# Supplementary Note: Mutational Analysis of a Nanobody Against a TIGR02450 Family Trp-Rich Protein

## Target surface and starting design

The nanobody covered a mixed patch of a bacterial TIGR02450 family Trp-rich protein, made of strand residues and neighbouring loops. The patch was largely greasy and aromatic, with positive charge at its edges.

Target sequence: MINRYDQKYNRVHLLNKSKWTAIKKVNGWRHFMVKDVNKKNKTVEMFAVCDRKSMMTIDISELKPKKKWIRGWHLL

Starting binder sequence: EVQLVESGGGLVQAGGSLRLSCVASGITFDPEIDAWYRQPPGNERDWVATILERILLYADSVKGRFTVSRDNAKNTLYLQMNSLEPEDTATYYCWDFLNDIWGQGTLVTVSS

Predicted starting complex, target first:
């Protein structure tokens, strides 16, 4: 059985189209979706769902729940 | 081929209300993300409201006055606009996230 942390890293491909809420607004937006996952660089490209031009690339390690990001779309 | 057709625009006095509709044909609306935008005369298109799963999101300028909703049986997205102000004058567009398509727009003019 894969524990929760191993599950996260072993299932990097499951980050594609994943939904995230920024605890602190990023360029005025909170709700994001992962567009692409780069397994070699361990990065994701994600965009604001209300403004697709608001796009960024971040390390997968930044997608730690309850630090800067919450998995899923939530009202904060 | 998906088409989006907005309707319900018109001339209304400040303080009035309008309900906009957007009917999708050729495909169903995205079950998770659909939005309204507006373009004031001579300005860029601005975000107004989004349905995001069960979450309704609004631009600060319309919070408490506008309500977005969707009727899946009618394949229709709605925008209820109350307490309208002259600054709400714009062409209103619906947007479907999945297909990344826009309607032709419906003009709302709010007179003082």
């Amino acid at each position: 059985m894969i524990n929760r942390y191993d599950q996260k890293y072993n299932r990097v491909h499951l980050l594609n189209k994943s939904k995230w809420t920024a605890i602190k607004k990023v360029n005025g937006w909170r709700h994001f979706m992962v567009k692409d996952v780069n397994k070699k660089n361990k990065t994701v490209e994600m965009f604001a769902v209300c403004d697709r031009k608001s796009m960024m690339t971040i390390d997968i390690s930044e997608l730690k729940p309850k630090k800067k990001w919450i998995r899923g779309w939530h009202l904060l | 081929e998906v088409q989006l057709v907005e309707s319900g625009g018109g001339l209304v006095q400040a303080g009035g209300s309008l309900r906009l509709s957007c009917v999708a044909s050729g495909i169903t609306f995205d079950p998770e993300i659909d939005a309204w935008y507006r373009q004031p005369p001579g300005n860029e298109r601005d975000w107004v409201a989004t349905i995001l799963e069960r979450i309704l999101l609004y631009a600060d300028s319309v919070k408490g006055r506008f309500t977005v909703s969707r009727d899946n049986a009618k394949n229709t997205l709605y925008l209820q606009m109350n307490s309208l102000e002259p600054e709400d004058t714009a062409t209103y567009y619906c947007w479907d996230f999945l297909n990344d398509i826009w309607g032709q727009g419906t003009l709302v003019t709010v007179s003082s």

Both chains are numbered sequentially. On the target, the strands contributed Lys19, His31, Met33 and Phe47, and the loops contributed Trp29, Val49, Cys50, Arg52, Trp73, His74 and Leu75. On the binder, CDR1 and CDR2 faced His31, Val49 and the Trp73 to Leu75 stretch, while CDR3 faced Met33, Phe47 and Arg52. Binder Glu32 and Glu53 both formed salt bridges with target Lys19. From the framework, the Tyr37 side chain hydrogen-bonded to the backbone of target Cys50, and Trp47 lay against target Trp29 and Cys50.

All structures and binding effects described here were computed; none was measured. Each mutant was built on the best design so far and replaced it only if predicted to bind better.

## 1. p.Leu57Ile, p.Phe97Tyr and p.Asp100Glu

In CDR2, Leu57 touched target His31. In CDR3, Phe97 sat against target Met33, Phe47 and Arg52, with its backbone hydrogen-bonded to Arg52, and Asp100 formed a salt bridge with the same arginine. The three swaps together yielded a binder predicted to grip the target less firmly than the best design so far. The new contacts could not be placed reliably. One possible factor was the hydroxyl that tyrosine brought to a mostly greasy pocket, but the swaps were not separated.

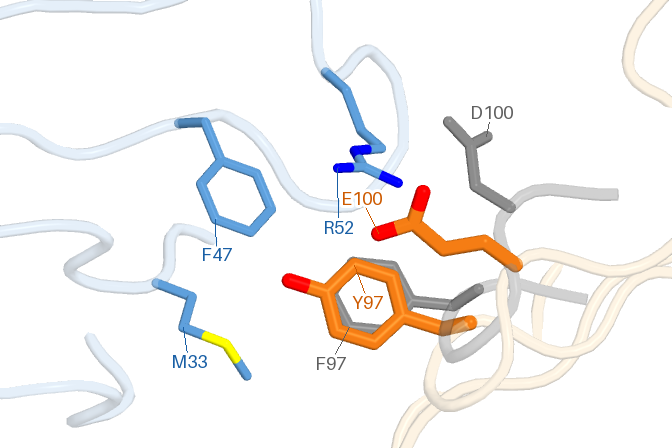
Close-up of p.Phe97Tyr and p.Asp100Glu near target Met33, Phe47 and Arg52, with old side chains gray, new ones orange and target residues blue. The close-ups each come from a single predicted structure, whose polar contacts are dashed; some don't hold up in repeat predictions, and the text doesn't count them.

## 2. p.Glu53Gly and p.Leu57Tyr

Glu53, in CDR2, paired with target Lys19 and also lay against target Trp73. Leu57 touched target His31. In summary, the predicted direction of binding for this pair was steeply downward. The model gave no trustworthy placement for either new residue. Glycine has no side chain with which to replace the lost negative charge, which probably contributed; the effect of the bulkier Tyr57 could not be told apart.

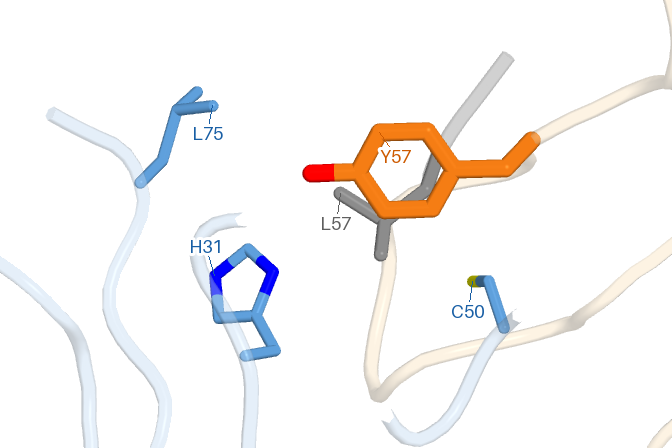
Close-up of p.Leu57Tyr with target His31, Cys50 and Leu75.

## 3. p.Glu53Met and p.Leu57Thr

The same two CDR2 positions were changed, so the contacts at stake were again those of Glu53 with target Lys19 and Trp73, and of Leu57 with target His31. Per the model, the double swap probably lowered affinity for the target by a large margin. The modelled contacts were too uncertain to interpret. Methionine could fill space but carried no charge to offer Lys19, a likely though unisolated part of the loss.

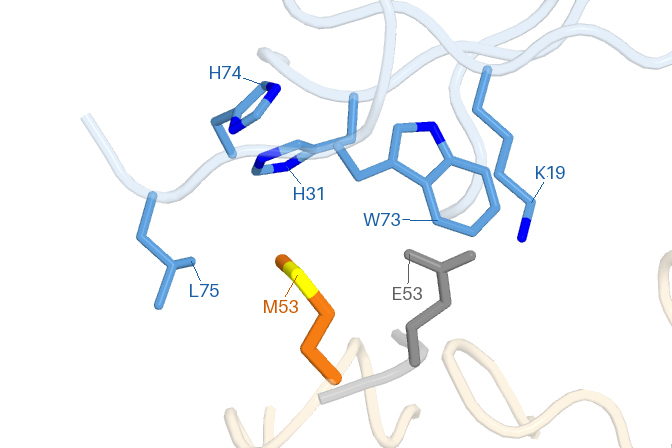
Close-up of p.Glu53Met with target Lys19, His31, Trp73, His74 and Leu75.

## 4. p.Ile33Glu and p.Phe97Asp

Ile33, in CDR1, lay against target Val49 and Trp73, while Phe97 occupied the Met33, Phe47 and Arg52 region of the target. In our computational screen, this pair was predicted to weaken binding severely. Neither acid could be positioned with confidence. Both swaps put negative charge where greasy side chains had been, and that mismatch was the likely reason, even with Arg52 close to position 97.

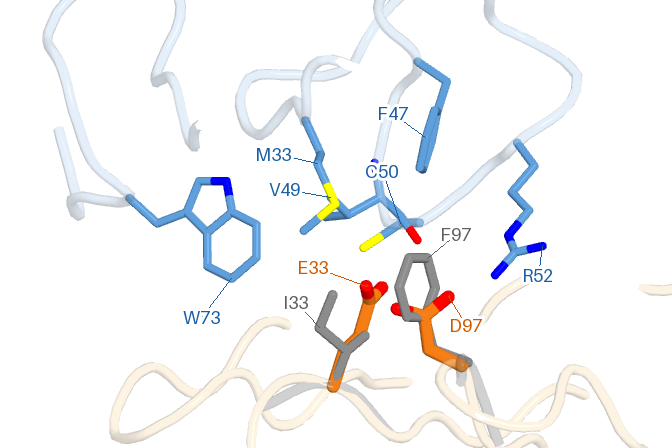
Close-up of p.Ile33Glu and p.Phe97Asp, laid onto the earlier design's pose, with target Met33, Phe47, Val49, Cys50, Arg52 and Trp73.

## 5. p.Thr50Val, p.Leu52Trp and p.Glu53Lys

Three CDR2 residues changed. Thr50 touched target Cys50; Leu52 lay against target His31, Val49 and Trp73; Glu53 paired with target Lys19. The mutant was predicted to hold the target far less firmly than the best design so far. Its contacts were not resolved. Lys53 would have set positive charge against positive Lys19, a plausible cause, although the much larger Trp52 may also have mattered.

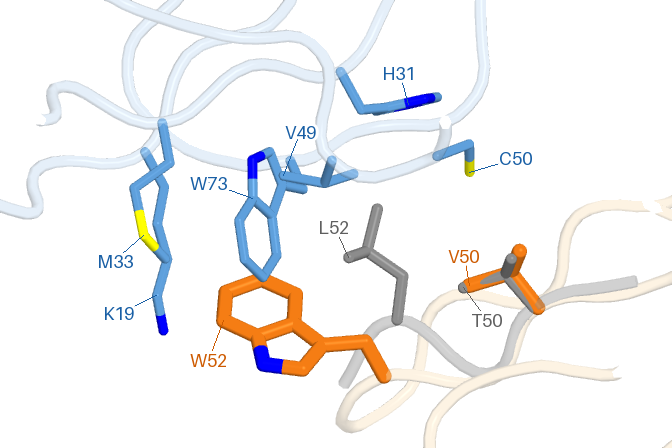
Close-up of p.Thr50Val and p.Leu52Trp, laid onto the earlier design's pose, with target Lys19, His31, Met33, Val49, Cys50 and Trp73.

## 6. p.Asp34Met and p.Leu52Ile

Asp34, in CDR1, made no lasting contact with the target, whereas Leu52 touched target His31, Val49 and Trp73. For this pair, the predicted direction of binding was downward. Met34 still made no steady contact. Ile52 kept His31 and Trp73 but lost Val49, and elsewhere binder Trp95 came away from target Arg52. Isoleucine is as greasy as leucine but differently branched, so shape may have been the issue at position 52.

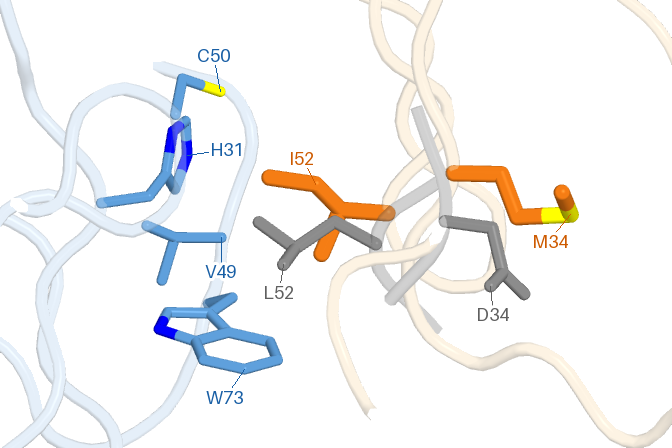
Close-up of p.Asp34Met and p.Leu52Ile with target His31, Val49, Cys50 and Trp73.

## 7. p.Ile33Leu, p.Leu52Val and p.Leu57His

Ile33 touched target Val49 and Trp73, Leu52 touched both of these and His31, and Leu57 touched His31 alone. Per the model, the triple swap probably cut affinity for the target sharply. No dependable set of new contacts emerged. Valine is smaller than leucine and histidine more polar, so lost greasy contact was a reasonable suspicion, but the three effects could not be divided.

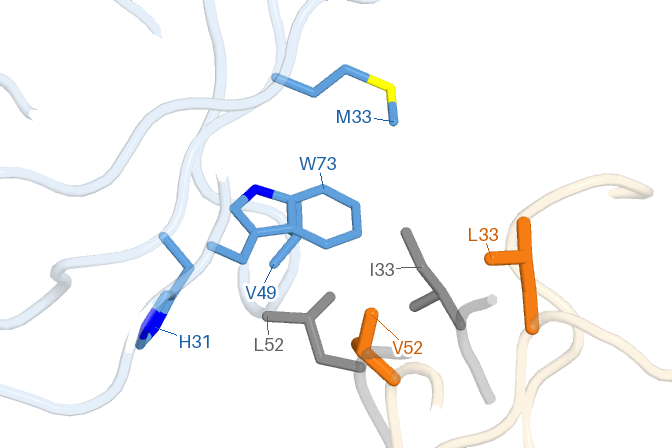
Close-up of p.Ile33Leu and p.Leu52Val, laid onto the earlier design's pose, with target His31, Met33, Val49 and Trp73.

## 8. p.Ile33Val and p.Asn99Arg

Ile33 was swapped again, from its place against target Val49 and Trp73. Asn99, in CDR3, had no steady target contact. In our computational screen, the pair was predicted to strengthen binding, and both swaps were carried forward. Val33 kept both of the old contacts, and Arg99 remained without one. Elsewhere, Phe97 gained target Val49 while Ile55 lost target Trp73. These small exchanges did not clearly explain the gain or show which swap produced it.

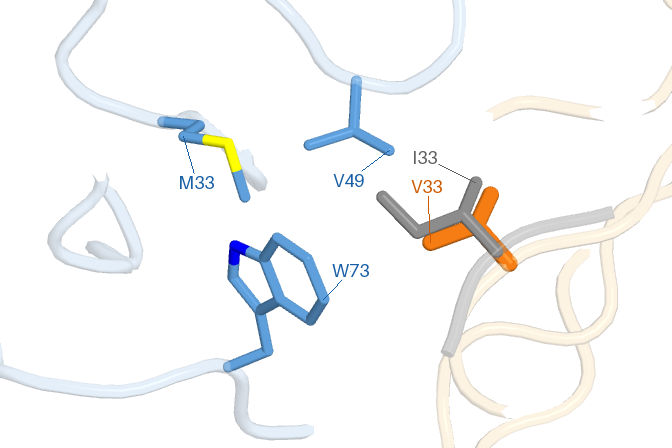
Close-up of p.Ile33Val with target Met33, Val49 and Trp73.

## 9. p.Thr50Val, p.Leu57Ile and p.Asp100Ser

Thr50 touched target Cys50, Leu57 touched target His31, and Asp100 lay against target Arg52. The mutant was predicted to grip the target much less firmly than the best design so far. Val50 and Ile57 kept their predecessors' contacts, but Ser100 only grazed Arg52. Phe97 lost Val49 and its backbone hydrogen bond to Arg52, while Ile55 regained Trp73. Serine's lack of negative charge beside Arg52 probably contributed.

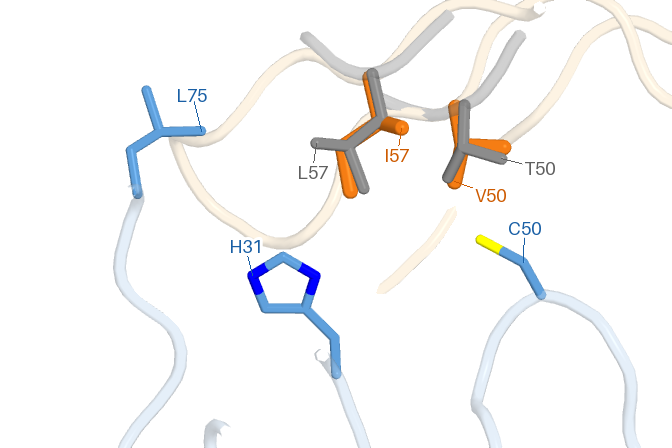
Close-up of p.Thr50Val and p.Leu57Ile with target His31, Cys50 and Leu75.

## 10. p.Leu52Ile, p.Ile55Gln and p.Asp100Ser

Leu52 touched target His31, Val49 and Trp73; Ile55, also in CDR2, sat against target His74 and Leu75; Asp100 lay against target Arg52. In summary, the predicted direction of binding was strongly downward. The new side chains had no reliable modelled positions. Glutamine is polar where isoleucine had met Leu75, a possible cause, but it could not be separated from the other two swaps.

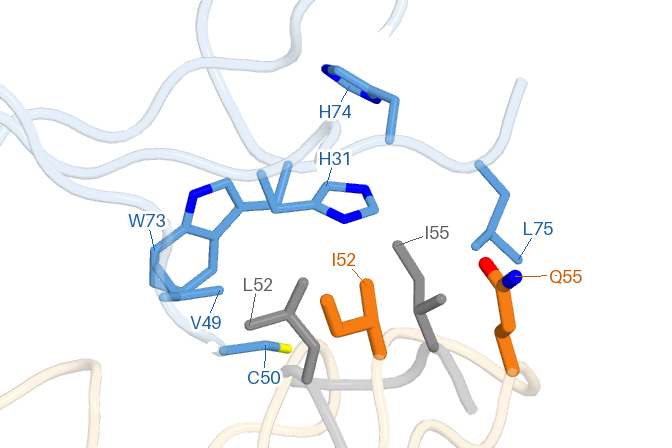
Close-up of p.Leu52Ile and p.Ile55Gln with target His31, Val49, Cys50, Trp73, His74 and Leu75.

## 11. p.Phe29Ser, p.Asp34Met and p.Leu57Ile

Phe29 and Asp34, both in CDR1, had no steady target contact, and Leu57 touched target His31. Per the model, the three swaps together probably boosted affinity for the target, and all were carried forward. Ile57 held on to His31, while Ser29 and Met34 still made no lasting contact. The listed contacts therefore did not account for the gain, and no single swap could be credited.

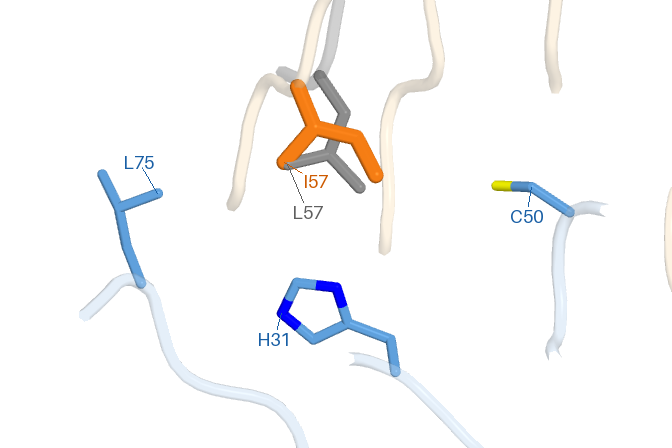
Close-up of p.Leu57Ile with target His31, Cys50 and Leu75.

## 12. p.Val33Tyr and p.Leu52Phe

In the best design so far, Val33 touched target Trp73, and Leu52 lay against target His31, Val49 and Trp73. In our computational screen, this pair was predicted to weaken binding badly. The resulting contacts could not be read with confidence. Both swaps installed larger aromatic rings, and crowding was the likeliest explanation, with the blame unassigned between them.

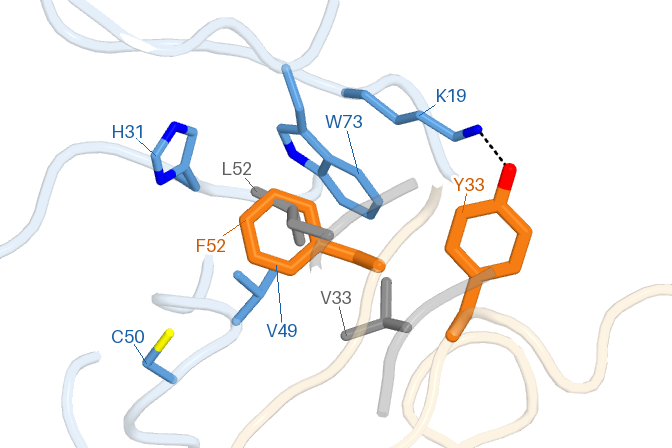
Close-up of p.Val33Tyr and p.Leu52Phe with target Lys19, His31, Val49, Cys50 and Trp73.

## 13. p.Ile57Val and p.Phe97His

Ile57 touched target His31. Phe97 sat against target Met33, Phe47, Val49 and Arg52, and its backbone hydrogen-bonded to Arg52. The double mutant was predicted to bind far less firmly than the best design so far. Val57 touched Cys50 instead of His31. His97 kept Met33, Phe47 and Val49 but lost both links to Arg52. Histidine's more polar ring probably suited the greasy pocket less well.

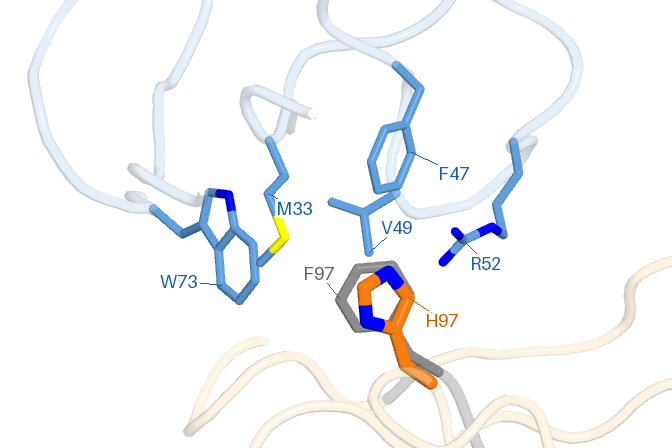
Close-up of p.Phe97His with target Met33, Phe47, Val49, Arg52 and Trp73.

## 14. p.Leu52Asp and p.Phe97Leu

Leu52 served target His31, Val49 and Trp73, and Phe97 served Met33, Phe47, Val49 and Arg52. For these swaps, the predicted direction of binding was sharply downward. The model did not settle on a believable arrangement. Asp52 placed a charge beside Val49 and Trp73, a probable fault; Leu97 stayed greasy but gave up the aromatic ring, and its share of the loss was unknown.

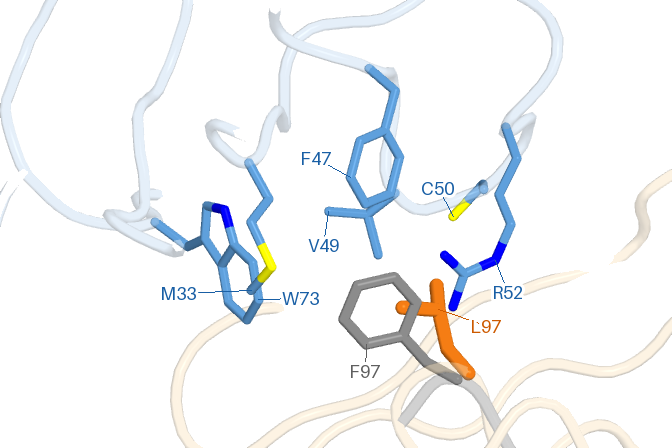
Close-up of p.Phe97Leu, laid onto the earlier design's pose, with target Met33, Phe47, Val49, Cys50, Arg52 and Trp73.

## 15. p.Leu52Ile and p.Ile57Leu

Leu52 lay against target His31, Val49 and Trp73, and Ile57 touched His31. Per the model, exchanging the two side-chain types probably lowered affinity for the target greatly. Yet Ile52 and Leu57 kept every contact of the residues they replaced. The contact pattern did not explain the drop; subtle differences in fit were possible but not shown.

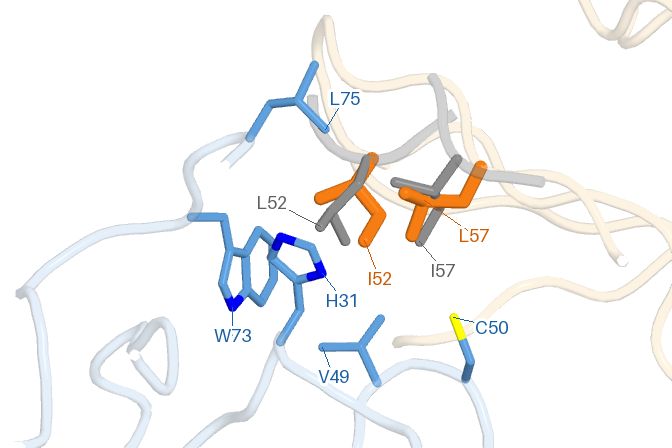
Close-up of p.Leu52Ile and p.Ile57Leu with target His31, Val49, Cys50, Trp73 and Leu75.

## 16. p.Pro31Leu and p.Leu98Glu

Pro31, in CDR1, and Leu98, in CDR3, both lacked steady contact with the target. In our computational screen, swapping them together was predicted to strengthen binding, and both changes were carried forward. Neither new residue gained a lasting contact, and the neighbouring Glu32 lost its salt bridge with target Lys19. The gain was thus unexplained by the interface and could not be assigned to either swap.

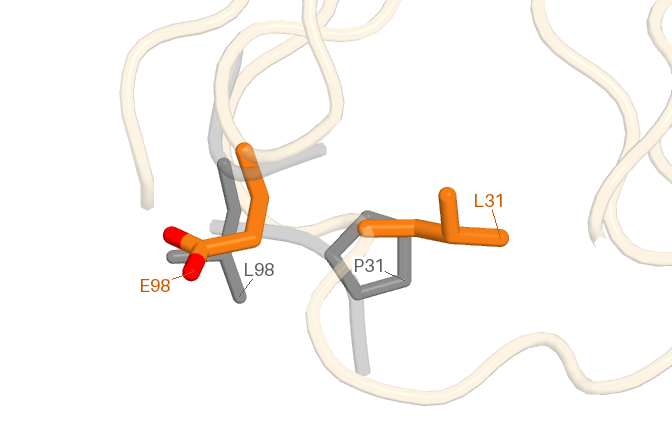
Close-up of p.Pro31Leu and p.Leu98Glu, with no target residue close enough to be drawn.

## 17. p.Thr50Glu, p.Leu52Ile and p.Phe97Val

Thr50 touched target Cys50, Leu52 lay against His31, Val49 and Trp73, and Phe97 filled the Met33, Phe47, Val49 and Arg52 region. The triple mutant was predicted to grip the target far less firmly than the best design so far. Its new contacts were unresolved. Valine is smaller than phenylalanine and has no ring, so poorer filling of that pocket was likely, alongside the unseparated effects of Glu50 and Ile52.

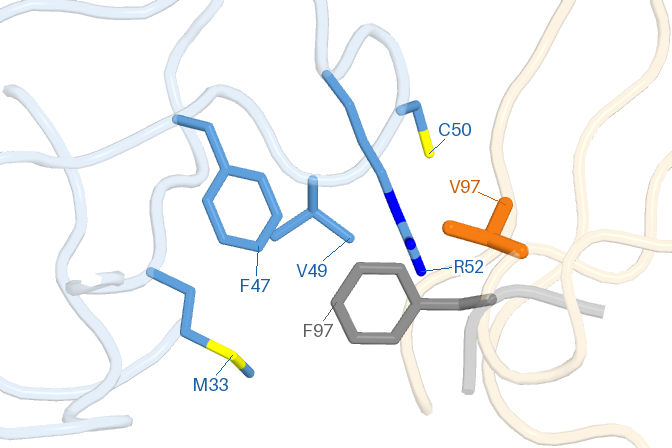
Close-up of p.Phe97Val with target Met33, Phe47, Val49, Cys50 and Arg52.

## Overall best design

The best design overall was the p.Pro31Leu and p.Leu98Glu mutant, which also carried p.Phe29Ser, p.Ile33Val, p.Asp34Met, p.Leu57Ile and p.Asn99Arg. It was predicted to bind far better than the starting design, with moderate confidence in its interface.

Final binder sequence: EVQLVESGGGLVQAGGSLRLSCVASGITSDLEVMAWYRQPPGNERDWVATILERILIYADSVKGRFTVSRDNAKNTLYLQMNSLEPEDTATYYCWDFERDIWGQGTLVTVSS

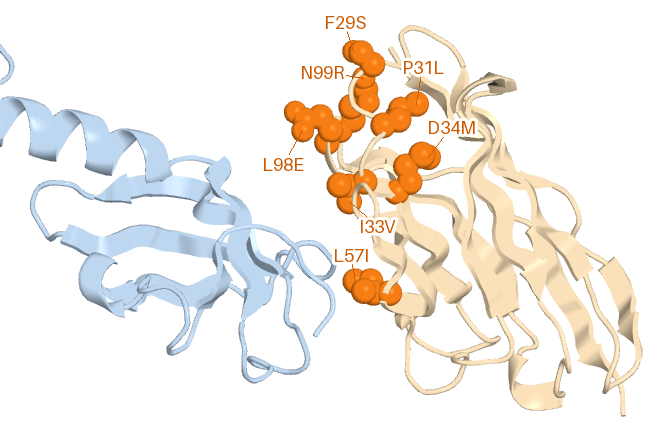
The whole final complex, with the target pale blue, the binder pale orange and the side chains that differ from the start shown as orange spheres.

## What this target wants from a binder

The predictions favoured a greasy centre with a negative charge at its edge. Phe97 appeared to be the CDR3 anchor against target Met33, Phe47, Val49 and Arg52: mutants with Tyr, Asp, His, Leu or Val there all fell back, though always alongside other swaps. Leu52 looked similarly demanding beside His31, Val49 and Trp73, since no mutant that replaced it improved, even with the closely related Ile.

Position 33 favoured a compact greasy residue; Val featured in an improvement, whereas Glu, Leu and Tyr featured in losses. Position 57 accepted Leu or Ile against His31, with the surrounding swaps apparently deciding the result. Keeping Ile55 near His74 and Leu75, and Thr50 near Cys50, was the safer course, on thinner evidence. Tyr37 and Trp47 were never varied.

Glu53 was best kept opposite Lys19, as Gly, Met and Lys all accompanied large predicted losses. Asp100 also merited keeping, though its contact with Arg52 was absent from the final interface. The predictions advised against charges in the greasy centre and oversized rings at positions 33 and 52. Finally, residues without direct target contact deserved attention: swaps at 29, 31, 34, 98 and 99 accompanied the predicted gains, for reasons the contacts did not reveal.